# What does this repressor surface ask of a nanobody?

The target is the helix-turn-helix domain-containing CI repressor protein of a bacteriophage, from Parapedobacter: MQNDKGVEINQRFFYALDKLVSEGSLKSARAFCMENDYLVTNLSRLRKEPSREFPLHLLEALVKDYGVSGDWLLTGKGHIIKKSLYM

The binder is a nanobody, and its starting sequence is: EVQLVESGGGLVQAGDSLRLSCTASGRTSNTYYAAWFRQAPGKEREFVSVIRLYSGKTDYADSVRGRFSISADSAKNTVYLQMNSLKPEDTAVYYCAVTNIGERPYARIPGSYQHWGQGTQVTVSS

Here is the predicted structure of the unmutated complex.
Amino acid sequence: MQNDKGVEINQRFFYALDKLVSEGSLKSARAFCMENDYLVTNLSRLRKEPSREFPLHLLEALVKDYGVSGDWLLTGKGHIIKKSLYM
Amino acid sequence: EVQLVESGGGLVQAGDSLRLSCTASGRTSNTYYAAWFRQAPGKEREFVSVIRLYSGKTDYADSVRGRFSISADSAKNTVYLQMNSLKPEDTAVYYCAVTNIGERPYARIPGSYQHWGQGTQVTVSS
């Protein structure tokens, strides 16, 4: 059974992760995995199989550590990155 | 671009307290760490304290842990360093800095910081 909302959240997670890497805020997806005690091979599998159950602590890490908007991540609405505290 | 201005330095006696402020002006985005570094004459610039701005998590050099406290006030665009129980070896120019690099190992490394203040002198006499 496929959950379309879960697939959309998975896709937004990877869009945000790739954006952070492209902007230089993260060196790589591997660096993100190392920070969060997650295997890079398991992350690669989540990218290829977006209907897999997504580990919640990776979502929390993007929000808490990198300022990705939780509203955007869960619903697709609003700005992807929250403004920094120094804004 | 962002400008950082430190304030609060001065001459004090051992055992005294000081509070340093670092206020940002201008536009910045993707700022992940704000940190204090210090440099005594003839020495390399050394890490003092850092705050991860999105989470509030803090870290300290061993030489200041328990005596110094870093905090941030987003409403004022200001980061503070509260320095208690000051010792003569704390004498240095104190610099604030910010970085857009979000990875934890880089938080203590001066070279990973893009924006620096001009520094404020702290002198602790015996």

Residues are numbered sequentially along each chain shown, not by an antibody scheme. Every structure and every outcome below is computed by a prediction model; no experiment has tested them.

What does the site look like? Three parts of the target come together: the loop from Gly24 to Lys27, the helical residues Glu35 and Lys64 to Tyr66, and the tail around Lys82 to Met87. It is a mixed surface, with acids at Glu35 and Asp65, bases at Lys27, Lys64, Lys82 and Lys83, and the aromatic rings of Tyr66 and Tyr86.

How does the starting nanobody meet it? In CDR2, the binder's Tyr54 lies against Tyr66, Gly67 and the tail, while Arg52 pairs with the acidic Asp65. In CDR1, Tyr32 covers Ser25 and Tyr66. In CDR3, Gly102 bonds through its backbone to Ser25 and Tyr66, Glu103 reaches Lys27, and Arg104 meets Glu35 and Asp65. Framework residues and Val98 surround the target's Tyr86.

Each round below changes the parent, meaning the best design so far.

## Round 1: Val98, Glu103 and Arg104

What happens when three CDR3 residues change but keep their character: leucine in place of Val98, aspartate in place of Glu103, and lysine in place of Arg104?

Result: predicted binding is greatly improved, and all three substitutions carry forward. Leu98 still rests on the target's Tyr86. Asp103 keeps its side-chain hydrogen bond to the backbone of Lys27, though its charge sits near the like-charged Glu35. Lys104 keeps the salt bridge with Asp65. Elsewhere, the binder's Thr31 gains a hydrogen bond to Ser84 and Tyr32 loses one to the backbone of Tyr66. Conserved charge probably helps the contacts survive, but the round cannot say which substitution brings the gain.

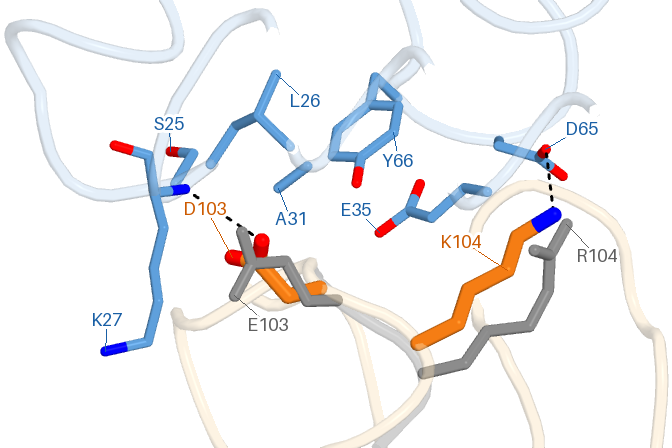
Aspartate in place of Glu103 and lysine in place of Arg104, near the target's Lys27, Glu35 and Asp65; old side chains are gray, new ones orange and target residues blue. Dashes in these pictures mark polar contacts in a single prediction; the text goes by what most predictions agree on, which may be fewer bonds.

## Round 2: Asn100 and Asp103

Does the longer acid do better after all? This round puts threonine in place of Asn100 and glutamate in place of Asp103.

Result: the variant scores below the parent in the prediction, so the parent stays. Yet the contacts look healthy. Glu103 still bonds to the backbone of Lys27 and adds contact with Ala31, and the binder's Arg52 gains a salt bridge with Glu35. Lys104 does lose its packing against Asp65. Residue 100 only grazes Gly24 and Ser25, before and after. The contacts don't clearly explain the loss.

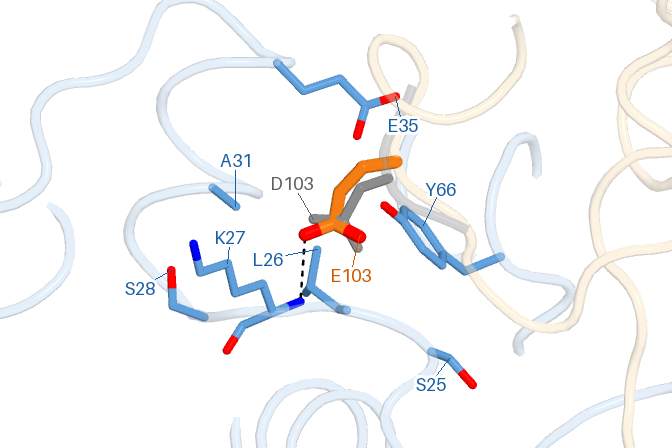
Glutamate in place of Asp103, near the target's Leu26, Lys27, Ala31 and Glu35.

## Round 3: Leu98, Gly102 and Asp103

Can CDR3 turn greasier? Take isoleucine in place of Leu98, leucine in place of Gly102, and isoleucine in place of Asp103.

Result: a large predicted loss; the parent stays. The model no longer finds a docked arrangement it trusts, so there are no new contacts to interpret. At stake were Leu98's contact with Tyr86, Gly102's backbone bonds to Ser25 and Tyr66, and Asp103's hold on Lys27. An uncharged isoleucine is probably a poor stand-in for an acid beside a lysine, but the three substitutions came together and share the blame.

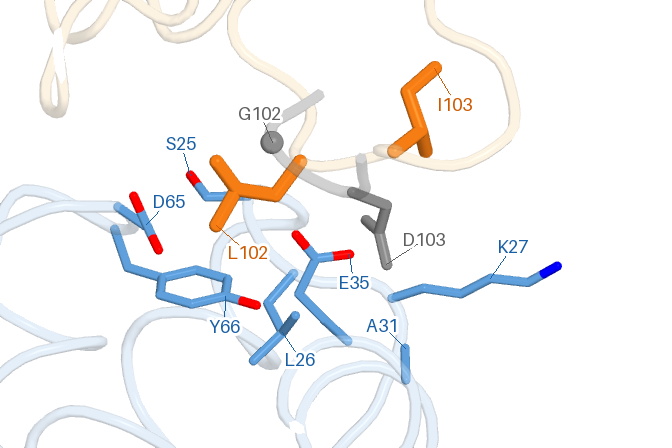
Leucine in place of Gly102 and isoleucine in place of Asp103, near the target's Ser25, Lys27 and Tyr66.

## Round 4: Pro105 and Tyr106

What if the end of CDR3 changes, with leucine in place of Pro105 and arginine in place of Tyr106?

Result: this one comes out behind in the prediction, and the parent stays. Tyr106 had both a hydrogen bond to Lys27 and contact with its side chain; Arg106 keeps only the contact. Leu105 finds the target's Met34, where Pro105 had brushed Glu35. The binder's Thr31 also loses its bonds to Ser84. Putting a positive arginine beside a positive lysine may be part of the cost, though the pair is not separated.

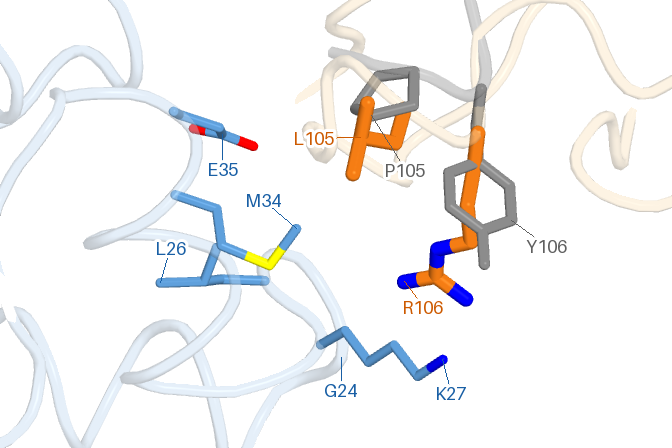
Leucine in place of Pro105 and arginine in place of Tyr106, near the target's Lys27, Met34 and Glu35.

## Round 5: Arg27 and Tyr54

Would a smaller ring serve in CDR2? The substitutions are glutamine in place of Arg27, in CDR1, and histidine in place of Tyr54.

Result: the variant is expected to be a much weaker binder, and the parent stays. No dependable pose emerges. Arg27 had no lasting contact with the target, whereas Tyr54 lay against Tyr66, Gly67, Lys83 and Ser84 and bonded to the backbone of Lys82. That makes Tyr54 the likelier source of trouble, perhaps because histidine offers less surface, but this round alone cannot prove it.

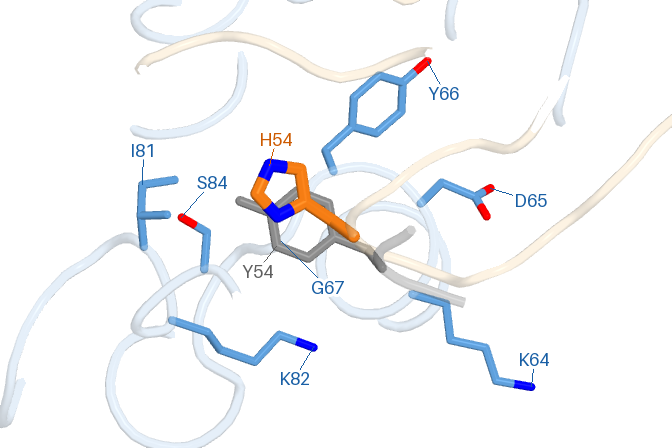
Histidine in place of Tyr54, near the target's Tyr66, Gly67, Lys82 and Ser84.

## Round 6: Ala34

Is there room for a slightly larger side chain at the edge of CDR1? Try valine in place of Ala34.

Result: predicted binding is reduced, and the parent stays. Ala34 had no lasting contact, and Val34 only grazes the target's Tyr86. Around it, bonds are traded: Cys22, Arg27 and Thr28 gain hydrogen bonds to Tyr86 or Met87, while Thr31 loses one to Ser84, Arg52 loses one to the backbone of Asp65, and Ser74 leaves Leu85. Such a mixed exchange doesn't settle why the score falls.

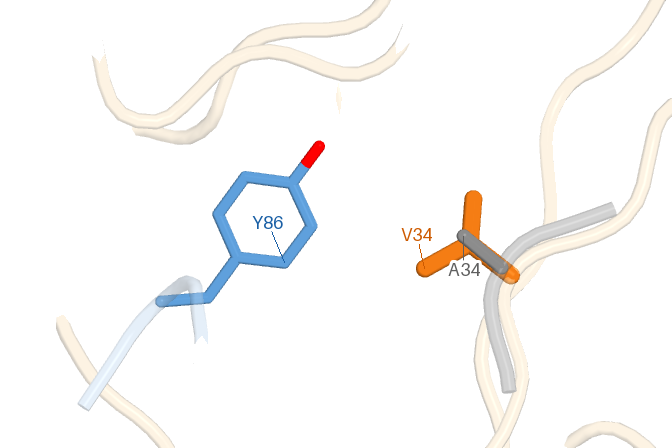
Valine in place of Ala34, near the target's Tyr86.

## Round 7: Arg52

Can a large aromatic ring take over from a charge in CDR2? Here it is tryptophan in place of Arg52, alone.

Result: a large predicted loss, and the parent stays. Arg52 had packed on Asp65, bonded to its backbone and formed a salt bridge with it. With tryptophan, the model offers no pose worth reading. The likely reason is charge: tryptophan has none to set against the acidic Asp65.

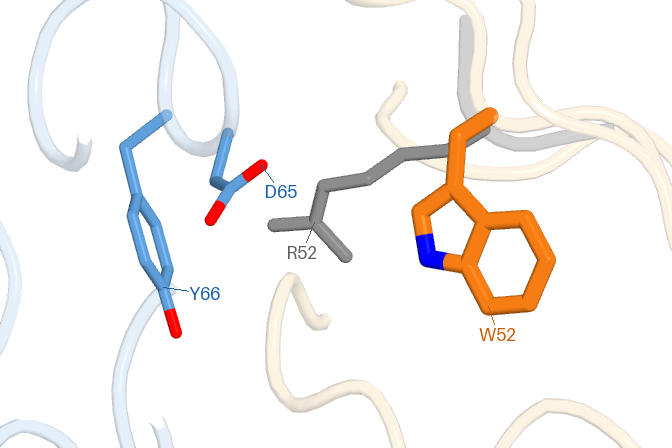
Tryptophan in place of Arg52, near the target's Asp65 and Tyr66.

## Round 8: Tyr54

What does Tyr54 contribute on its own? Methionine in place of Tyr54 is the only substitution.

Result: the variant scores far below the parent in the prediction, and the parent stays. Tyr54's contacts with Tyr66, Gly67 and the tail can no longer be placed with confidence. Methionine is greasy and fairly long, but it lacks both the ring and the hydroxyl, which plausibly matter here. Nothing else changed, so the loss belongs to this position.

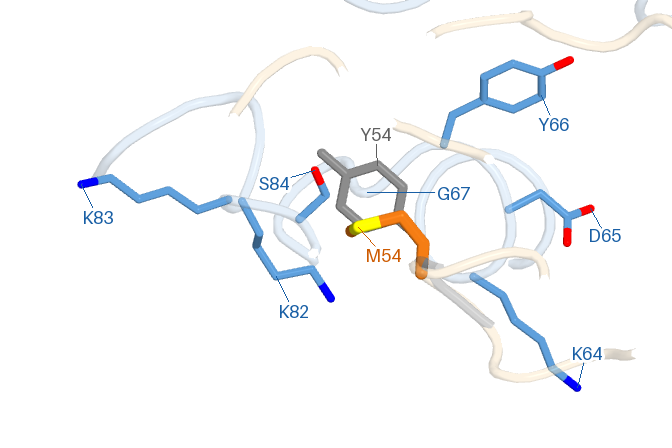
Methionine in place of Tyr54, laid onto the earlier design's pose, near the target's Tyr66, Gly67, Lys82 and Ser84.

## Round 9: Thr28, Tyr32 and Tyr54

How do three changes across CDR1 and CDR2 fare: serine in place of Thr28, tryptophan in place of Tyr32, and proline in place of Tyr54?

Result: it comes out far behind in the prediction; the parent stays. Again the docking is too uncertain to read. Thr28 had only skimmed Met87, but Tyr32 had bonded to Ser25 and covered Tyr66, and Tyr54 had held the tail. Proline, with neither ring nor hydroxyl, is a probable culprit, though the share of each substitution is unknown.

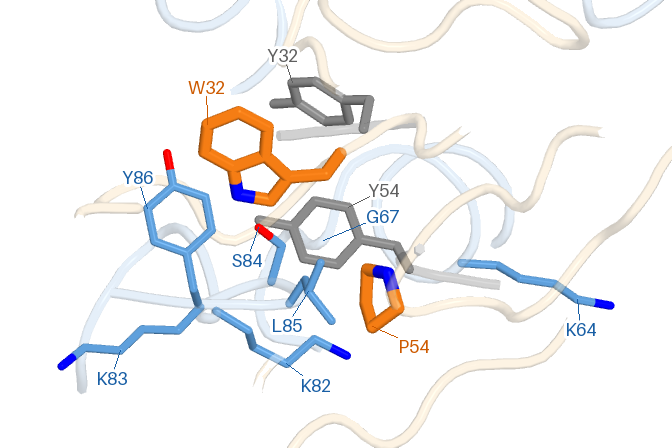
Tryptophan in place of Tyr32 and proline in place of Tyr54, laid onto the earlier design's pose, near the target's Lys82, Ser84 and Tyr86.

## Round 10: Tyr32 and Gly102

Can aliphatic side chains cover the region around Ser25? This round has isoleucine in place of Tyr32 and leucine in place of Gly102.

Result: predicted binding is sharply reduced, and the parent stays. Both residues had met Ser25 and Tyr66, one with an aromatic side chain and the other through its backbone. The variant gives no reliable pose. Isoleucine cannot replace tyrosine's hydrogen bond to Ser25, which may contribute, but the two changes are not separated.

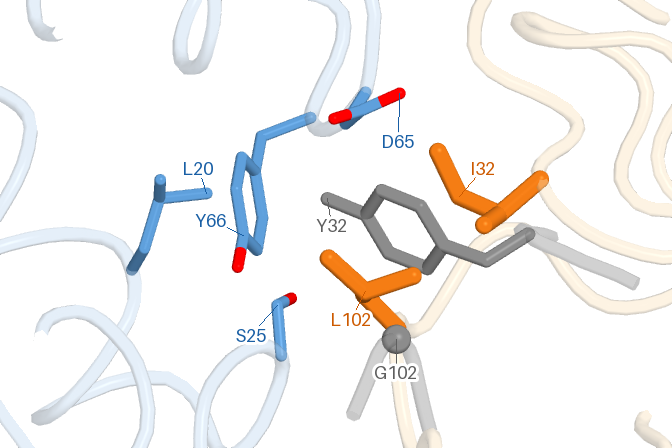
Isoleucine in place of Tyr32 and leucine in place of Gly102, near the target's Ser25 and Tyr66.

## Round 11: Arg52, Asn100 and Ile101

Does a flexible, uncharged chain suit position 52? Methionine in place of Arg52 arrives with histidine in place of Asn100 and glycine in place of Ile101.

Result: a much weaker binder is expected, and the parent stays. Asn100 and Ile101 had only light contact with Gly24 and Ser25, while Arg52 had gripped Asp65. No trustworthy pose replaces this. Losing the positive charge beside Asp65 is again a reasonable suspect, with the other two changes as possible accomplices.

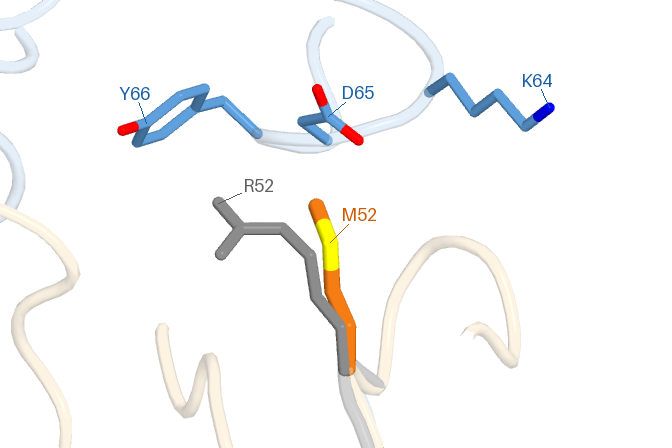
Methionine in place of Arg52, laid onto the earlier design's pose, near the target's Asp65 and Tyr66.

## Round 12: Pro105

What if Pro105 is simply trimmed, with alanine in its place?

Result: predicted binding is improved, and Ala105 joins the parent. Pro105 had barely met the target's Glu35, and Ala105 has no lasting contact at all. The gain therefore doesn't come from a new contact at this position, and the contacts leave it unexplained.

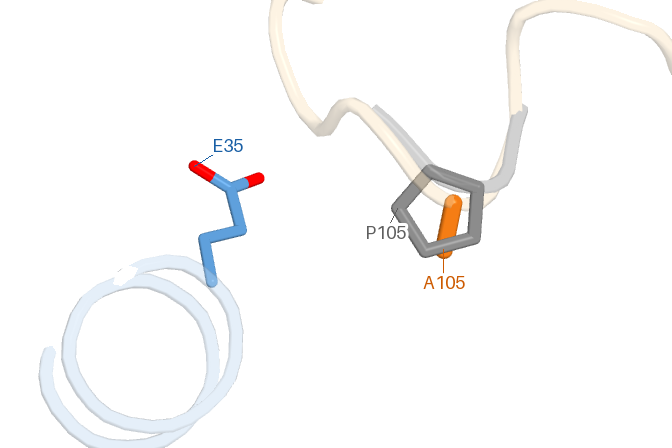
Alanine in place of Pro105, near the target's Glu35.

## Round 13: Asn30

Could a big aromatic in CDR1 gather more of the tail? The substitution is tryptophan in place of Asn30.

Result: a large predicted loss; the parent stays. Asn30 had rested on the target's Met87. With tryptophan there, the model reaches no firm pose. The side chain is far larger than asparagine, so crowding is a fair guess, but no more than that.

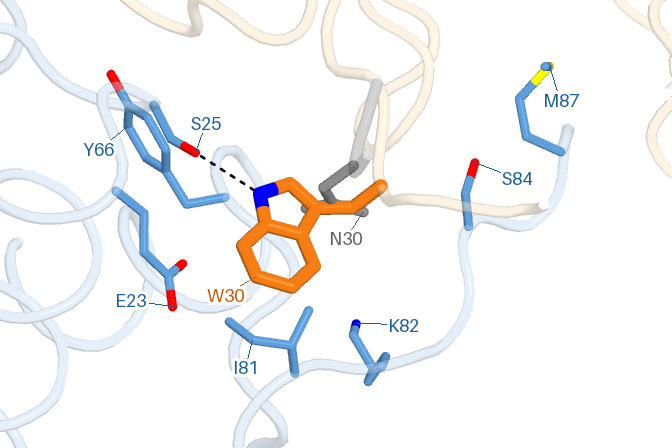
Tryptophan in place of Asn30, near the target's Tyr66, Ser84 and Met87.

## Round 14: Asn30 and Asp103

What if a negative charge appears in CDR1 and another leaves CDR3, through aspartate in place of Asn30 and tyrosine in place of Asp103?

Result: the variant scores far below the parent in the prediction, and the parent stays. Asn30's contact with Met87 and Asp103's contacts with Leu26 and Lys27 give way to an unresolved pose. Tyrosine lacks the negative charge that suits Lys27, a likely handicap, but the effect of Asp30 cannot be told apart from it.

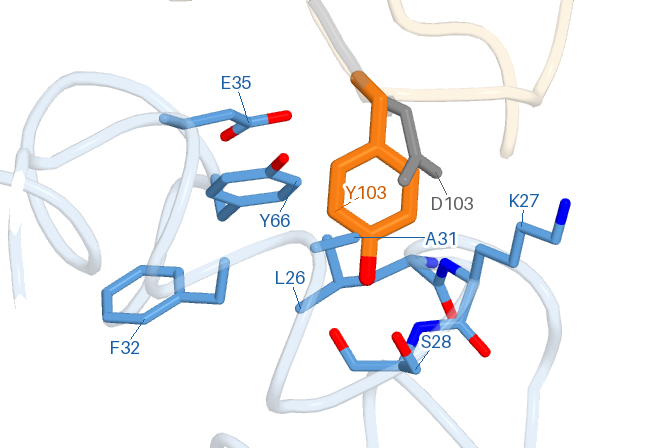
Tyrosine in place of Asp103, laid onto the earlier design's pose, near the target's Leu26, Lys27 and Glu35.

## Round 15: Thr31, Arg52 and Gly102

Do three central positions tolerate change together: aspartate in place of Thr31, tyrosine in place of Arg52, and methionine in place of Gly102?

Result: it comes out far behind in the prediction, and the parent stays. Thr31 had bonded to Ser84, Arg52 had met Asp65, and Gly102 had made its backbone bonds to Ser25 and Tyr66. None of this can be traced in the variant. A long side chain where glycine had none may disturb that close backbone contact, but the blame remains shared.

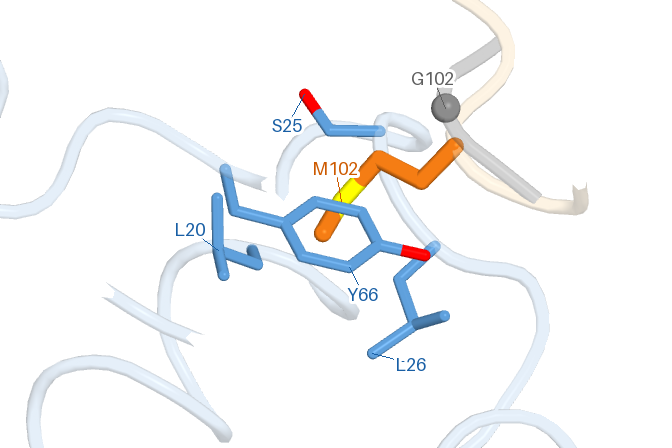
Methionine in place of Gly102, laid onto the earlier design's pose, near the target's Ser25, Leu26 and Tyr66.

## Round 16: Tyr32

Can a charged, flexible side chain do Tyr32's work? Arginine in place of Tyr32 is tested alone.

Result: predicted binding is greatly reduced, and the parent stays. This time there are contacts to compare. Arg32 still bonds to Ser25, adds a bond to the backbone of Tyr66 and rests on its side chain, but the packing on Ser25 goes. The whole pose shifts, and Arg52 loses its hydrogen bond to the backbone of Asp65. Hydrogen bonds alone, it seems, don't make up for the lost aromatic ring.

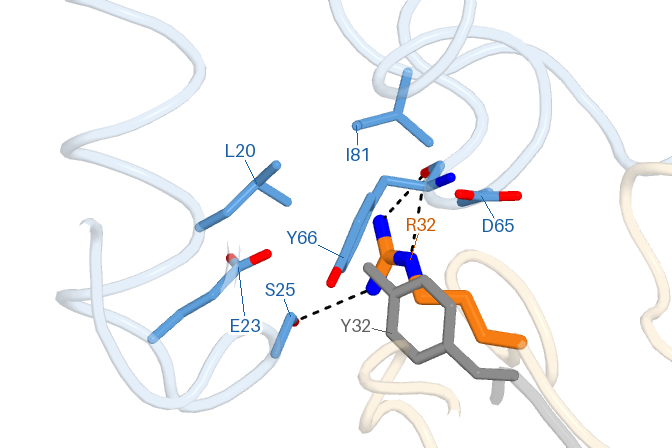
Arginine in place of Tyr32, near the target's Ser25, Asp65 and Tyr66.

## Round 17: Asn30 and Ala34

What do two small greasy side chains do together in CDR1: valine in place of Asn30 and valine in place of Ala34?

Result: the pair comes out ahead in the prediction, and both substitutions carry forward. Val30 touches Ser25 and Met87 only lightly, but Val34 now packs on the target's Tyr86. Arg27 settles on Met87, and Thr28 gains a backbone bond to Tyr86. Tyr32 exchanges its bond to Ser25 for one to the backbone of Tyr66, and Leu53 leaves Tyr86. Nonpolar surface against Tyr86 may help. Val34 alone lost in an earlier parent, so the gain may depend on Val30, on Ala105, or on both.

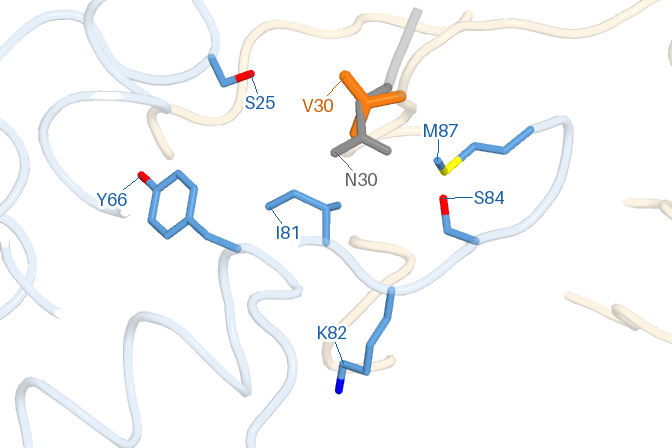
Valine in place of Asn30, near the target's Ser25, Ser84 and Met87.

## Which design leads?

The parent after round 17 is the best overall, with a large predicted gain over the start. It carries Val30, Val34, Leu98, Asp103, Lys104 and Ala105: EVQLVESGGGLVQAGDSLRLSCTASGRTSVTYYVAWFRQAPGKEREFVSVIRLYSGKTDYADSVRGRFSISADSAKNTVYLQMNSLKPEDTAVYYCALTNIGDKAYARIPGSYQHWGQGTQVTVSS

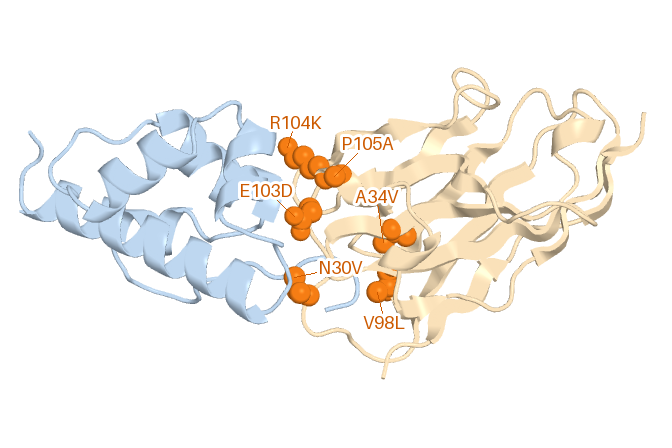
The whole final complex, with the target pale blue, the binder pale orange, and the side chains that differ from the start shown as orange spheres.

## What does this target want from a binder?

The predictions favor tyrosine at position 54, against Tyr66, Gly67 and the tail. Methionine alone fails there, and histidine and proline fail in company. They also favor tyrosine at 32, over Ser25 and Tyr66: arginine alone does badly, and tryptophan and isoleucine lose in combinations.

Beside the acidic Asp65, they favor a positive charge. Arg52 loses heavily to tryptophan alone, and methionine and tyrosine fare no better in mixed rounds. Lys104 belongs to a winning set and keeps a salt bridge with Asp65, though its own share is unknown.

Near Lys27, a short acid at 103 looks best. Glutamate, isoleucine and tyrosine all lose there, but always alongside other changes. Gly102 is best left bare, since leucine and methionine appear only in losing combinations.

Around Tyr86 and Met87, modest nonpolar side chains are favored: Leu98, and Val30 with Val34 as a pair. Tryptophan at 30 is one to avoid. At 105, small alanine beats proline, for reasons the contacts don't show.

In short, the predictions favor keeping the tyrosines, matching charge with opposite charge, and adding bulk only sparingly.